# Mutating a nanobody against a Rhizobium DUF1476 protein

The starting design is a 120-residue nanobody with no reliably modelled position on its target, a DUF1476 domain-containing protein from Rhizobium. All structures and changes in binding here are computed, not measured.

Target: MTSLDDRRRALEDKYILDFERSLKVRARRNRLLAEWVAAAIGRNDVDAYVNEVVATAITSPGDANLLQKIRADFSAAGRAADEALLREKMHDLMYLAAEAMEREDATQS

Starting nanobody: QVQLQESGGGLVQPGGSLRLSCAASGFTFSNFYMYWVRQAPEKGLEWVSTISPDGSSTYYKDSVKGRFTVSRDNAKNTLYLQMNSLKPEDAAQYYCAALDVFFPSIKYYRGQGTQVTVSS

The two are predicted to dock like this:
Amino acid sequence: MTSLDDRRRALEDKYILDFERSLKVRARRNRLLAEWVAAAIGRNDVDAYVNEVVATAITSPGDANLLQKIRADFSAAGRAADEALLREKMHDLMYLAAEAMEREDATQS
Amino acid sequence: QVQLQESGGGLVQPGGSLRLSCAASGFTFSNFYMYWVRQAPEKGLEWVSTISPDGSSTYYKDSVKGRFTVSRDNAKNTLYLQMNSLKPEDAAQYYCAALDVFFPSIKYYRGQGTQVTVSS
């Protein structure tokens, strides 16, 4: 192996690690969000709803598709989505998810 | 032990086709959303496609819609990606991945990848 090959591999590992961590934090946020929304719209099949939310969220790098689904689900349940509250909840749950991931990383040795 | 092993990569000309496979073991494959992601040289990982646990829902990055088809065979614990009309921009290391959001902590599994090269 050459030093150029070693450097290329290190950069690729860094990108993969950053992506994987980001994916896990977002997935945890989305699981928590789905649980909250399920309660708010009266879905008692919570695990099924979590699957729907996660599947929607991974179809784009941003939150646009996720928010579109949540708005539609509130409407289908006959309830108004509070846009400011939803945005605030997503923000708060992202920080909570990141903290939970840090605690889990620290205890997995 | 969880294992994901990709295969089917290779060298093709623009406009050509390849079919990637991912053999899975060490977990209940049929319970997992499965993903294809790719990484080109000097770029980060890019999401390509997703398929639901029962295969009923499929999702694609806009630039591959109509050219790529994701599928799974839960009896064989295998994920597939049919890639048609390949372009130089599709050249990358392709990985399959699984995400389990119901485990006590989030579990993410990724294979070692298979190389797709498109000659210009």
């Amino acid at each position: 192996m050459t030093s150029l090959d070693d450097r290329r591999r290190a950069l690729e590992d860094k990108y993969i690690l950053d992506f994987e961590r980001s994916l896990k934090v977002r997935a945890r946020r989305n699981r928590l969000l789905a649980e909250w929304v399920a309660a708010a719209i009266g879905r008692n099949d919570v695990d099924a709803y979590v699957n729907e939310v996660v599947a929607t969220a991974i179809t784009s790098p941003g939150d646009a598709n996720l928010l579109q689904k949540i708005r539609a689900d509130f409407s289908a349940a006959g309830r108004a989505a509070d846009e400011a509250l939803l945005r605030e909840k997503m923000h708060d749950l992202m920080y909570l998810a990141a903290e939970a991931m840090e605690r889990e990383d620290a205890t997995q040795s | 032990q969880v294992q994901l092993q990709e295969s089917g990569g290779g060298l093709v000309q623009p406009g050509g086709s390849l079919r990637l496979s991912c053999a899975a073991s060490g977990f209940t494959f049929s319970n997992f959303y499965m993903y294809w992601v790719r990484q080109a040289p000097e770029k980060g990982l890019e999401w390509v496609s997703t398929i639901s646990p029962d295969g009923s829902s499929t999702y694609y990055k806009d630039s591959v819609k109509g050219r790529f088809t994701v599928s799974r065979d839960n009896a064989k614990n295998t994920l597939y990606l049919q890639m048609n009309s390949l372009k130089p921009e599709d050249a990358a290391q392709y990985y399959c991945a699984a995400l389990d959001v119901f485990f006590p902590s989030i579990k993410y599994y990724r294979g070692q990848g298979t190389q797709v090269t498109v000659s210009s």

Residues are numbered sequentially along each chain, not by an antibody scheme. Every mutation is in the nanobody, and each variant is compared with the reference, the best design so far.

## 1. V101T

V101, in CDR3, has no assignable contacts. Does V101T hurt binding?

Prediction: Yes, binding is expected to suffer. Threonine swaps a methyl for a hydroxyl, but the pose stays uncertain, so no contact explains the loss.

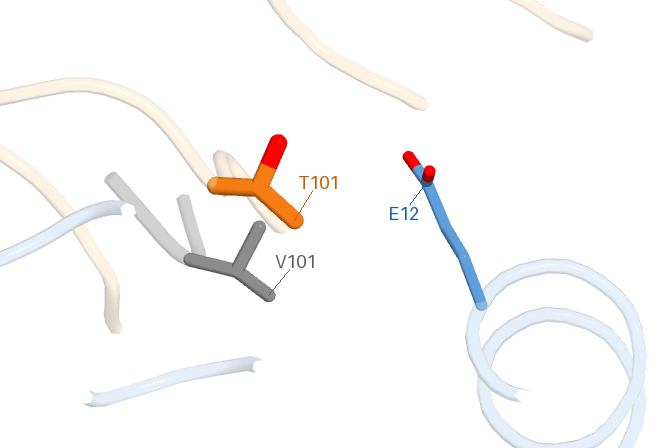
V101T near target E12, old binder overlaid on the new pose, with the old side chain gray, the new orange and target residues blue. In every panel, a dashed line is a polar contact in that particular model; the text counts only contacts that most of the models share.

## 2. P104L

Assume P104L replaces a CDR3 proline whose partners are unknown. Does binding drop?

Prediction: Yes, it is predicted to drop. The nanobody still lacks a dependable placement, leaving the cause open.

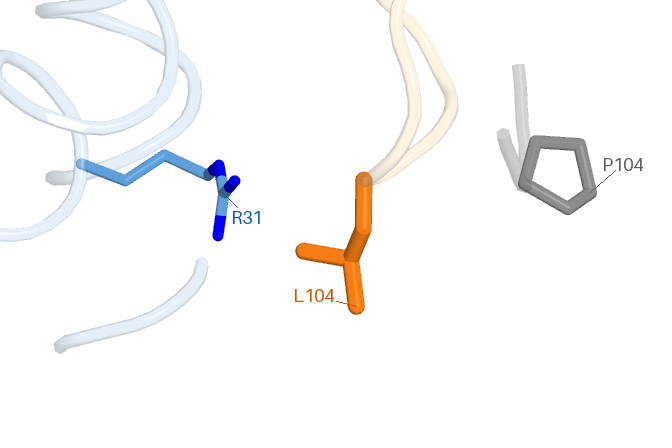
P104L near target R31, old binder overlaid on the new pose.

## 3. P104E

Does P104E, which puts an acid at the same unplaced position, retain less affinity than the reference?

Prediction: Yes, computed affinity is lower. Again there are no trustworthy contacts to interpret.

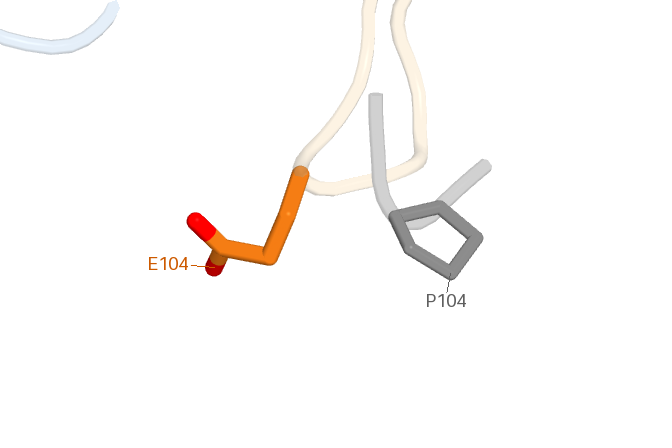
P104E, old binder overlaid on the new pose, with no target residue close enough to draw.

## 4. Y33L

Y33, in CDR1, also has no defined partners. Is Y33L a better, worse or equivalent binder?

Prediction: A better binder, as modelled, and the new reference. A pose emerges with L33 against target I58. A compact aliphatic side chain may suit this nonpolar spot better than a phenol ring.

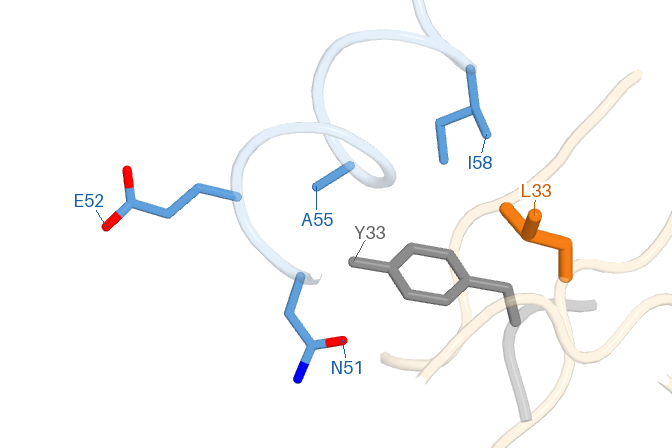
Y33L with target N51, E52, A55 and I58.

## 5. F102G

F102, in CDR3, rests on target N51 and V54. Does removing its side chain with F102G hurt binding?

Prediction: No, predicted binding improves greatly, and the mutation is kept. G102 only grazes target R31, but binder L33 moves from target I58 to V54, while binder Y35 and W47 gain contact with I58. Losing the ring, or gaining backbone flexibility, may let the surrounding surface seat better.

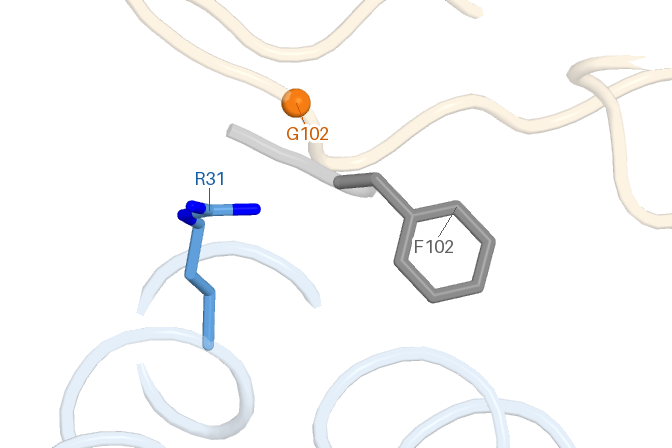
F102G near target R31, old binder overlaid on the new pose.

## 6. P53T

P53, in CDR2, lightly brushes target N51. If P53T is introduced, does binding drop?

Prediction: Yes, it is predicted to drop sharply, and the pose becomes uncertain. So light a contact hardly explains this; proline may instead hold the loop in shape.

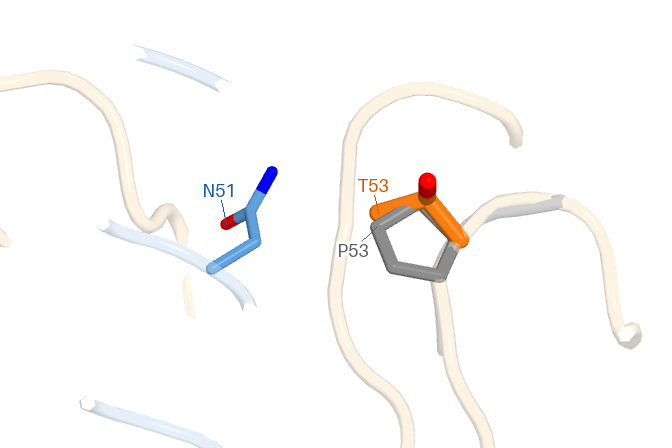
P53T near target N51, variant overlaid on the earlier pose.

## 7. Y108V

Y108, in CDR3, lies against target E20, L23 and K24 and hydrogen-bonds to E20. Does Y108V retain less affinity?

Prediction: No, it is computed to hold more and becomes the reference. V108 still meets target E20 and K24, without the hydrogen bond. Binder Y95 gains target I16 and binder I106 gains K24, although binder Y35 leaves I58. The smaller side chain may let its neighbours approach the helix.

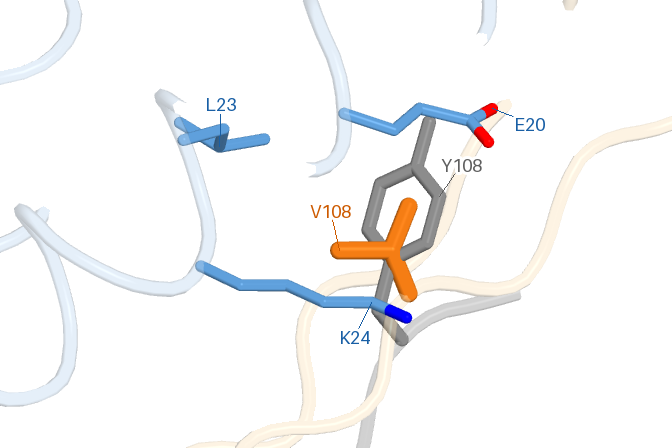
Y108V with target E20, L23 and K24.

## 8. I106Y

I106, in CDR3, nestles among target K24, A27 and R28. Is I106Y better, worse or equivalent?

Prediction: A far worse binder, as modelled. Tyrosine keeps target A27 and R28 and hydrogen-bonds to R31, but loses K24. The pose shifts: binder L33 trades target V54 and A55 for I58, and binder Q39 leaves target I16. The new bond apparently cannot repay the cost of fitting the ring.

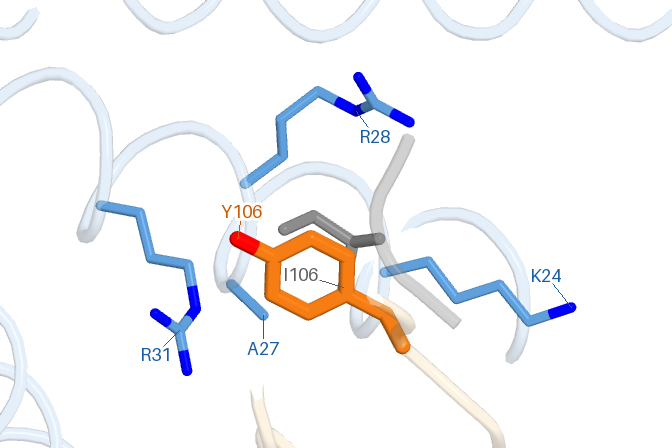
I106Y with target K24, A27, R28 and R31.

## 9. T50I

T50, in CDR2, just reaches target A55 and I58. Would T50I hurt binding?

Prediction: Yes, binding is expected to suffer badly. I50 presses on target I58 in a shifted pose. Binder W47 gains target F19, and binder S52 and S57 gain A55. However, binder L33 loses target V54 and A55, and binder Q39 loses its hydrogen bond to the target E12 backbone. The added bulk probably displaces a better arrangement.

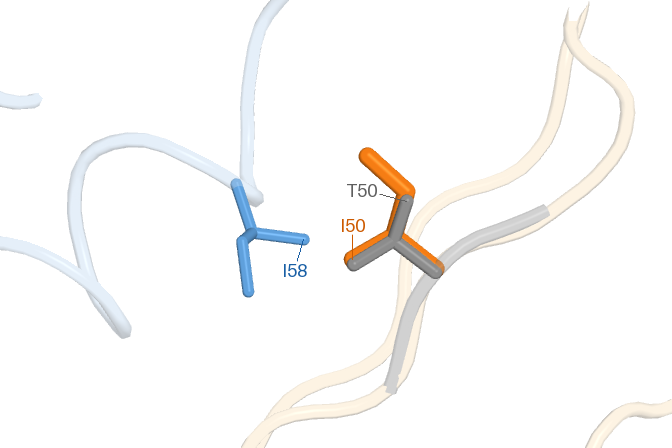
T50I near target I58, old binder overlaid on the new pose.

## 10. P104A

Binder P104 now skims target R28, R31 and E104. Assume P104A is introduced: does binding drop?

Prediction: No, it is predicted to stay about level, and the reference stands. Alanine grazes target R31, and binder L33 loses target A55. The proline ring seems dispensable in this background.

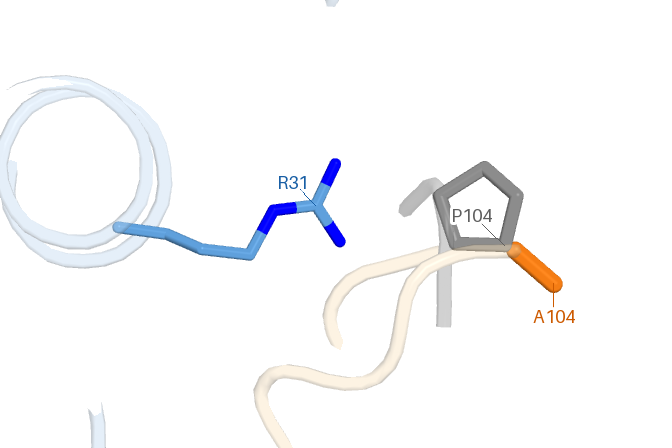
P104A with target R31.

## 11. V101Y

V101 now sits against target V50 and V54, its backbone hydrogen-bonded to R31. Does V101Y retain less affinity?

Prediction: Yes, computed affinity is much lower. Tyrosine spreads over target A27, R31, V54 and I58 and hydrogen-bonds to N30, but the backbone bond disappears and the pose moves. Binder L33 trades target V54 and A55 for I58, binder L45 loses I16, and binder Y59 gains P61. The site probably fits something valine-sized.

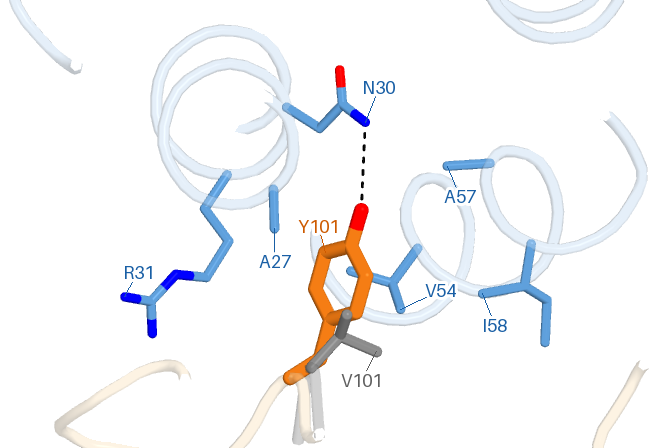
V101Y with target A27, N30, R31, V54, A57 and I58, old binder overlaid on the new pose.

## 12. Y35K

Y35, in CDR1, leans on target L23. Is Y35K better, worse or equivalent?

Prediction: Far worse in predicted binding, with no dependable pose. Lysine probably puts a poorly compensated charge where the ring covers a hydrophobic surface.

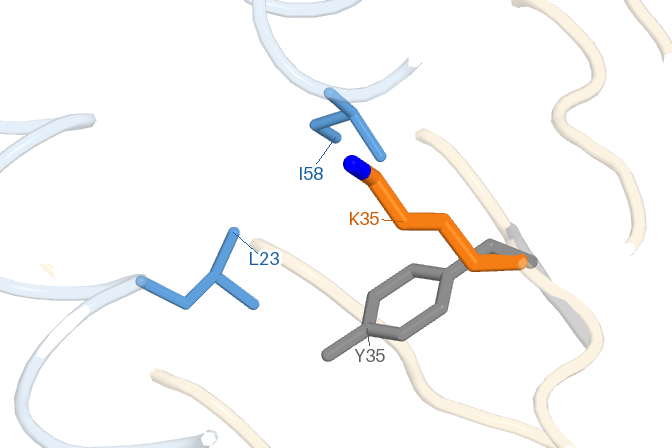
Y35K with target L23 and I58, variant overlaid on the earlier pose.

## 13. P104W

Binder P104 has only glancing contact with target R28, R31 and E104. Does P104W hurt binding?

Prediction: No, it is modelled as essentially neutral and is not carried forward. Tryptophan merely brushes target R28 and E104, while binder V101 gains target A27 and binder L33 loses A55. This position appears to have room to spare, though that does not explain the earlier leucine and glutamate losses.

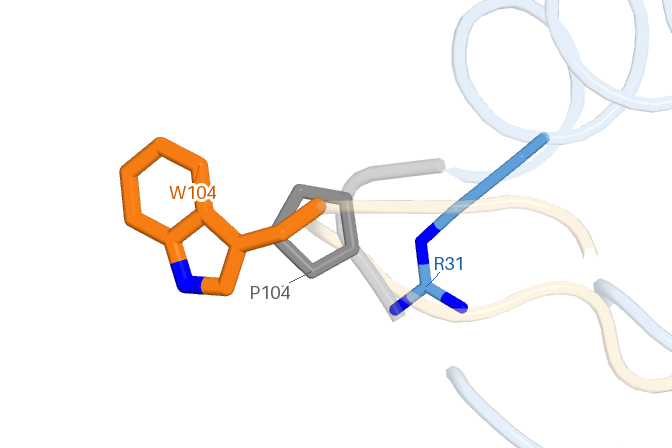
P104W with target R31.

## 14. I106R

Assume I106R replaces the isoleucine lying against target K24, A27 and R28. Does binding drop?

Prediction: Yes, a steep drop is predicted, and the placement becomes unreliable. Nearby positive charges may repel arginine. Since tyrosine also fares badly, a compact nonpolar shape probably matters too.

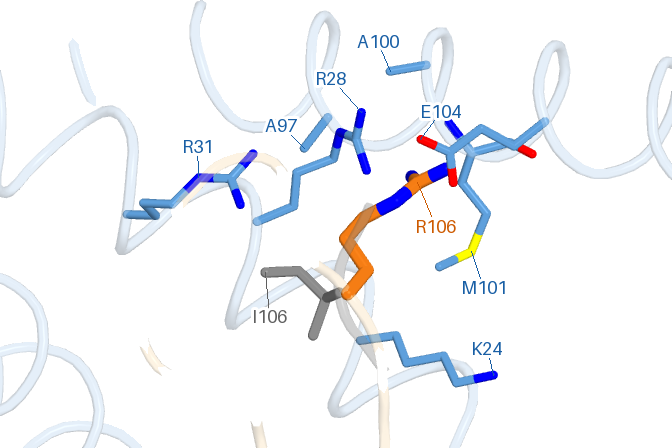
I106R with target K24, R28, R31, A97, A100, M101 and E104, variant overlaid on the earlier pose.

## 15. L99R

L99, in CDR3, covers target A27. Does L99R retain less affinity?

Prediction: Yes, it is expected to retain far less, and no clear pose remains. Alanine's methyl group offers a charge no partner, so burying arginine here is probably costly.

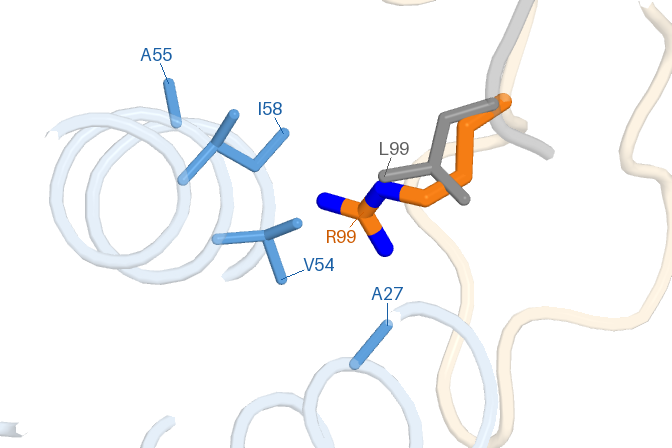
L99R with target A27, V54, A55 and I58, variant overlaid on the earlier pose.

## 16. F103I

F103, in CDR3, scarcely reaches target R31. Is F103I better, worse or equivalent?

Prediction: About equivalent in modelled binding, so the reference stays. Isoleucine makes no consistent target contact, suggesting that the ring contributes little.

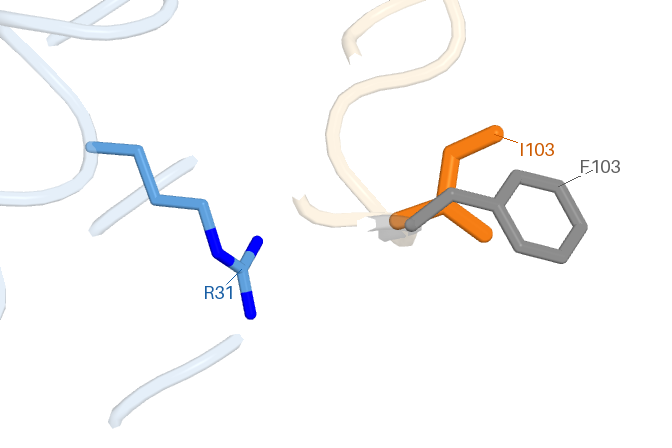
F103I with target R31.

## 17. Y59W

Y59, in CDR2, rests on target A55 and T59. Does Y59W hurt binding?

Prediction: No, predicted binding is essentially unchanged, and tyrosine stays. Tryptophan keeps target A55 but loses T59, while binder L33 gains target N51. Either aromatic ring seems adequate.

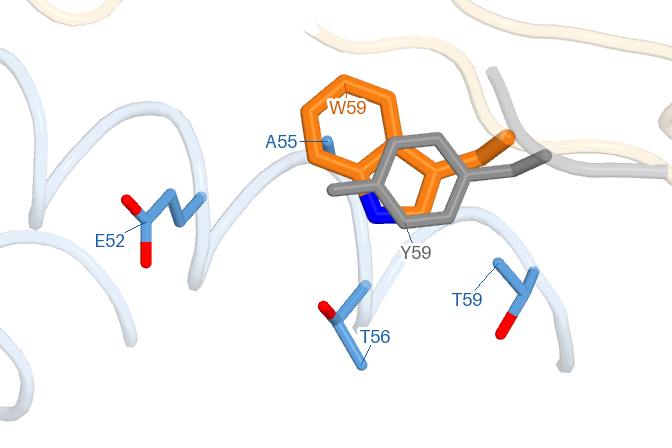
Y59W with target E52, A55, T56 and T59.

## Which design ranks highest?

The best design carries Y33L, F102G and Y108V. It is predicted to bind far better than the start, with a confidently modelled interface.

Final nanobody: QVQLQESGGGLVQPGGSLRLSCAASGFTFSNFLMYWVRQAPEKGLEWVSTISPDGSSTYYKDSVKGRFTVSRDNAKNTLYLQMNSLKPEDAAQYYCAALDVGFPSIKVYRGQGTQVTVSS

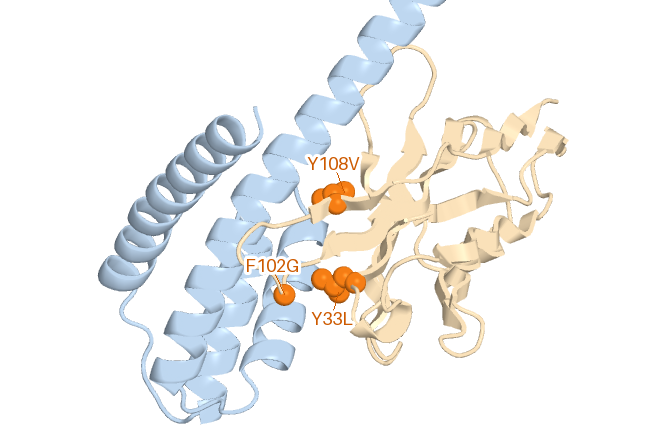
The final complex, target pale blue and binder pale orange, with the Y33L, F102G and Y108V side chains as orange spheres.

## What does this target want from a binder?

The predictions favor a largely nonpolar face laid across the target's helices. Compact aliphatic side chains carry much of it: binder L33 on target V54 and A55, L99 on A27, V101 on V50 and V54, I106 on K24, A27 and R28, and V108 on E20 and K24. Binder aromatics add Y35 on target L23 and Y59 on A55 and T59. Glycine at binder position 102 and proline at 53 are favored, perhaps for clearance and loop shape.

The framework also takes part, although no variant tests it. Binder V37, L45 and Y95 cover the target's I16 and F19 patch, and binder W47 meets target I58 and T59. Binder Q39 and E42 hydrogen-bond with target E12, and binder R110 forms a salt bridge with target E20.

In the final background, binder positions 59, 103 and 104 tolerate the mutations tried without benefiting. The predictions argue against positive charge at 35, 99 and 106, tyrosine at 33, 101, 106 and 108, phenylalanine at 102, threonine at 53 and 101, and isoleucine at 50. They favor preserving the fit of the whole face over adding a local contact that shifts it.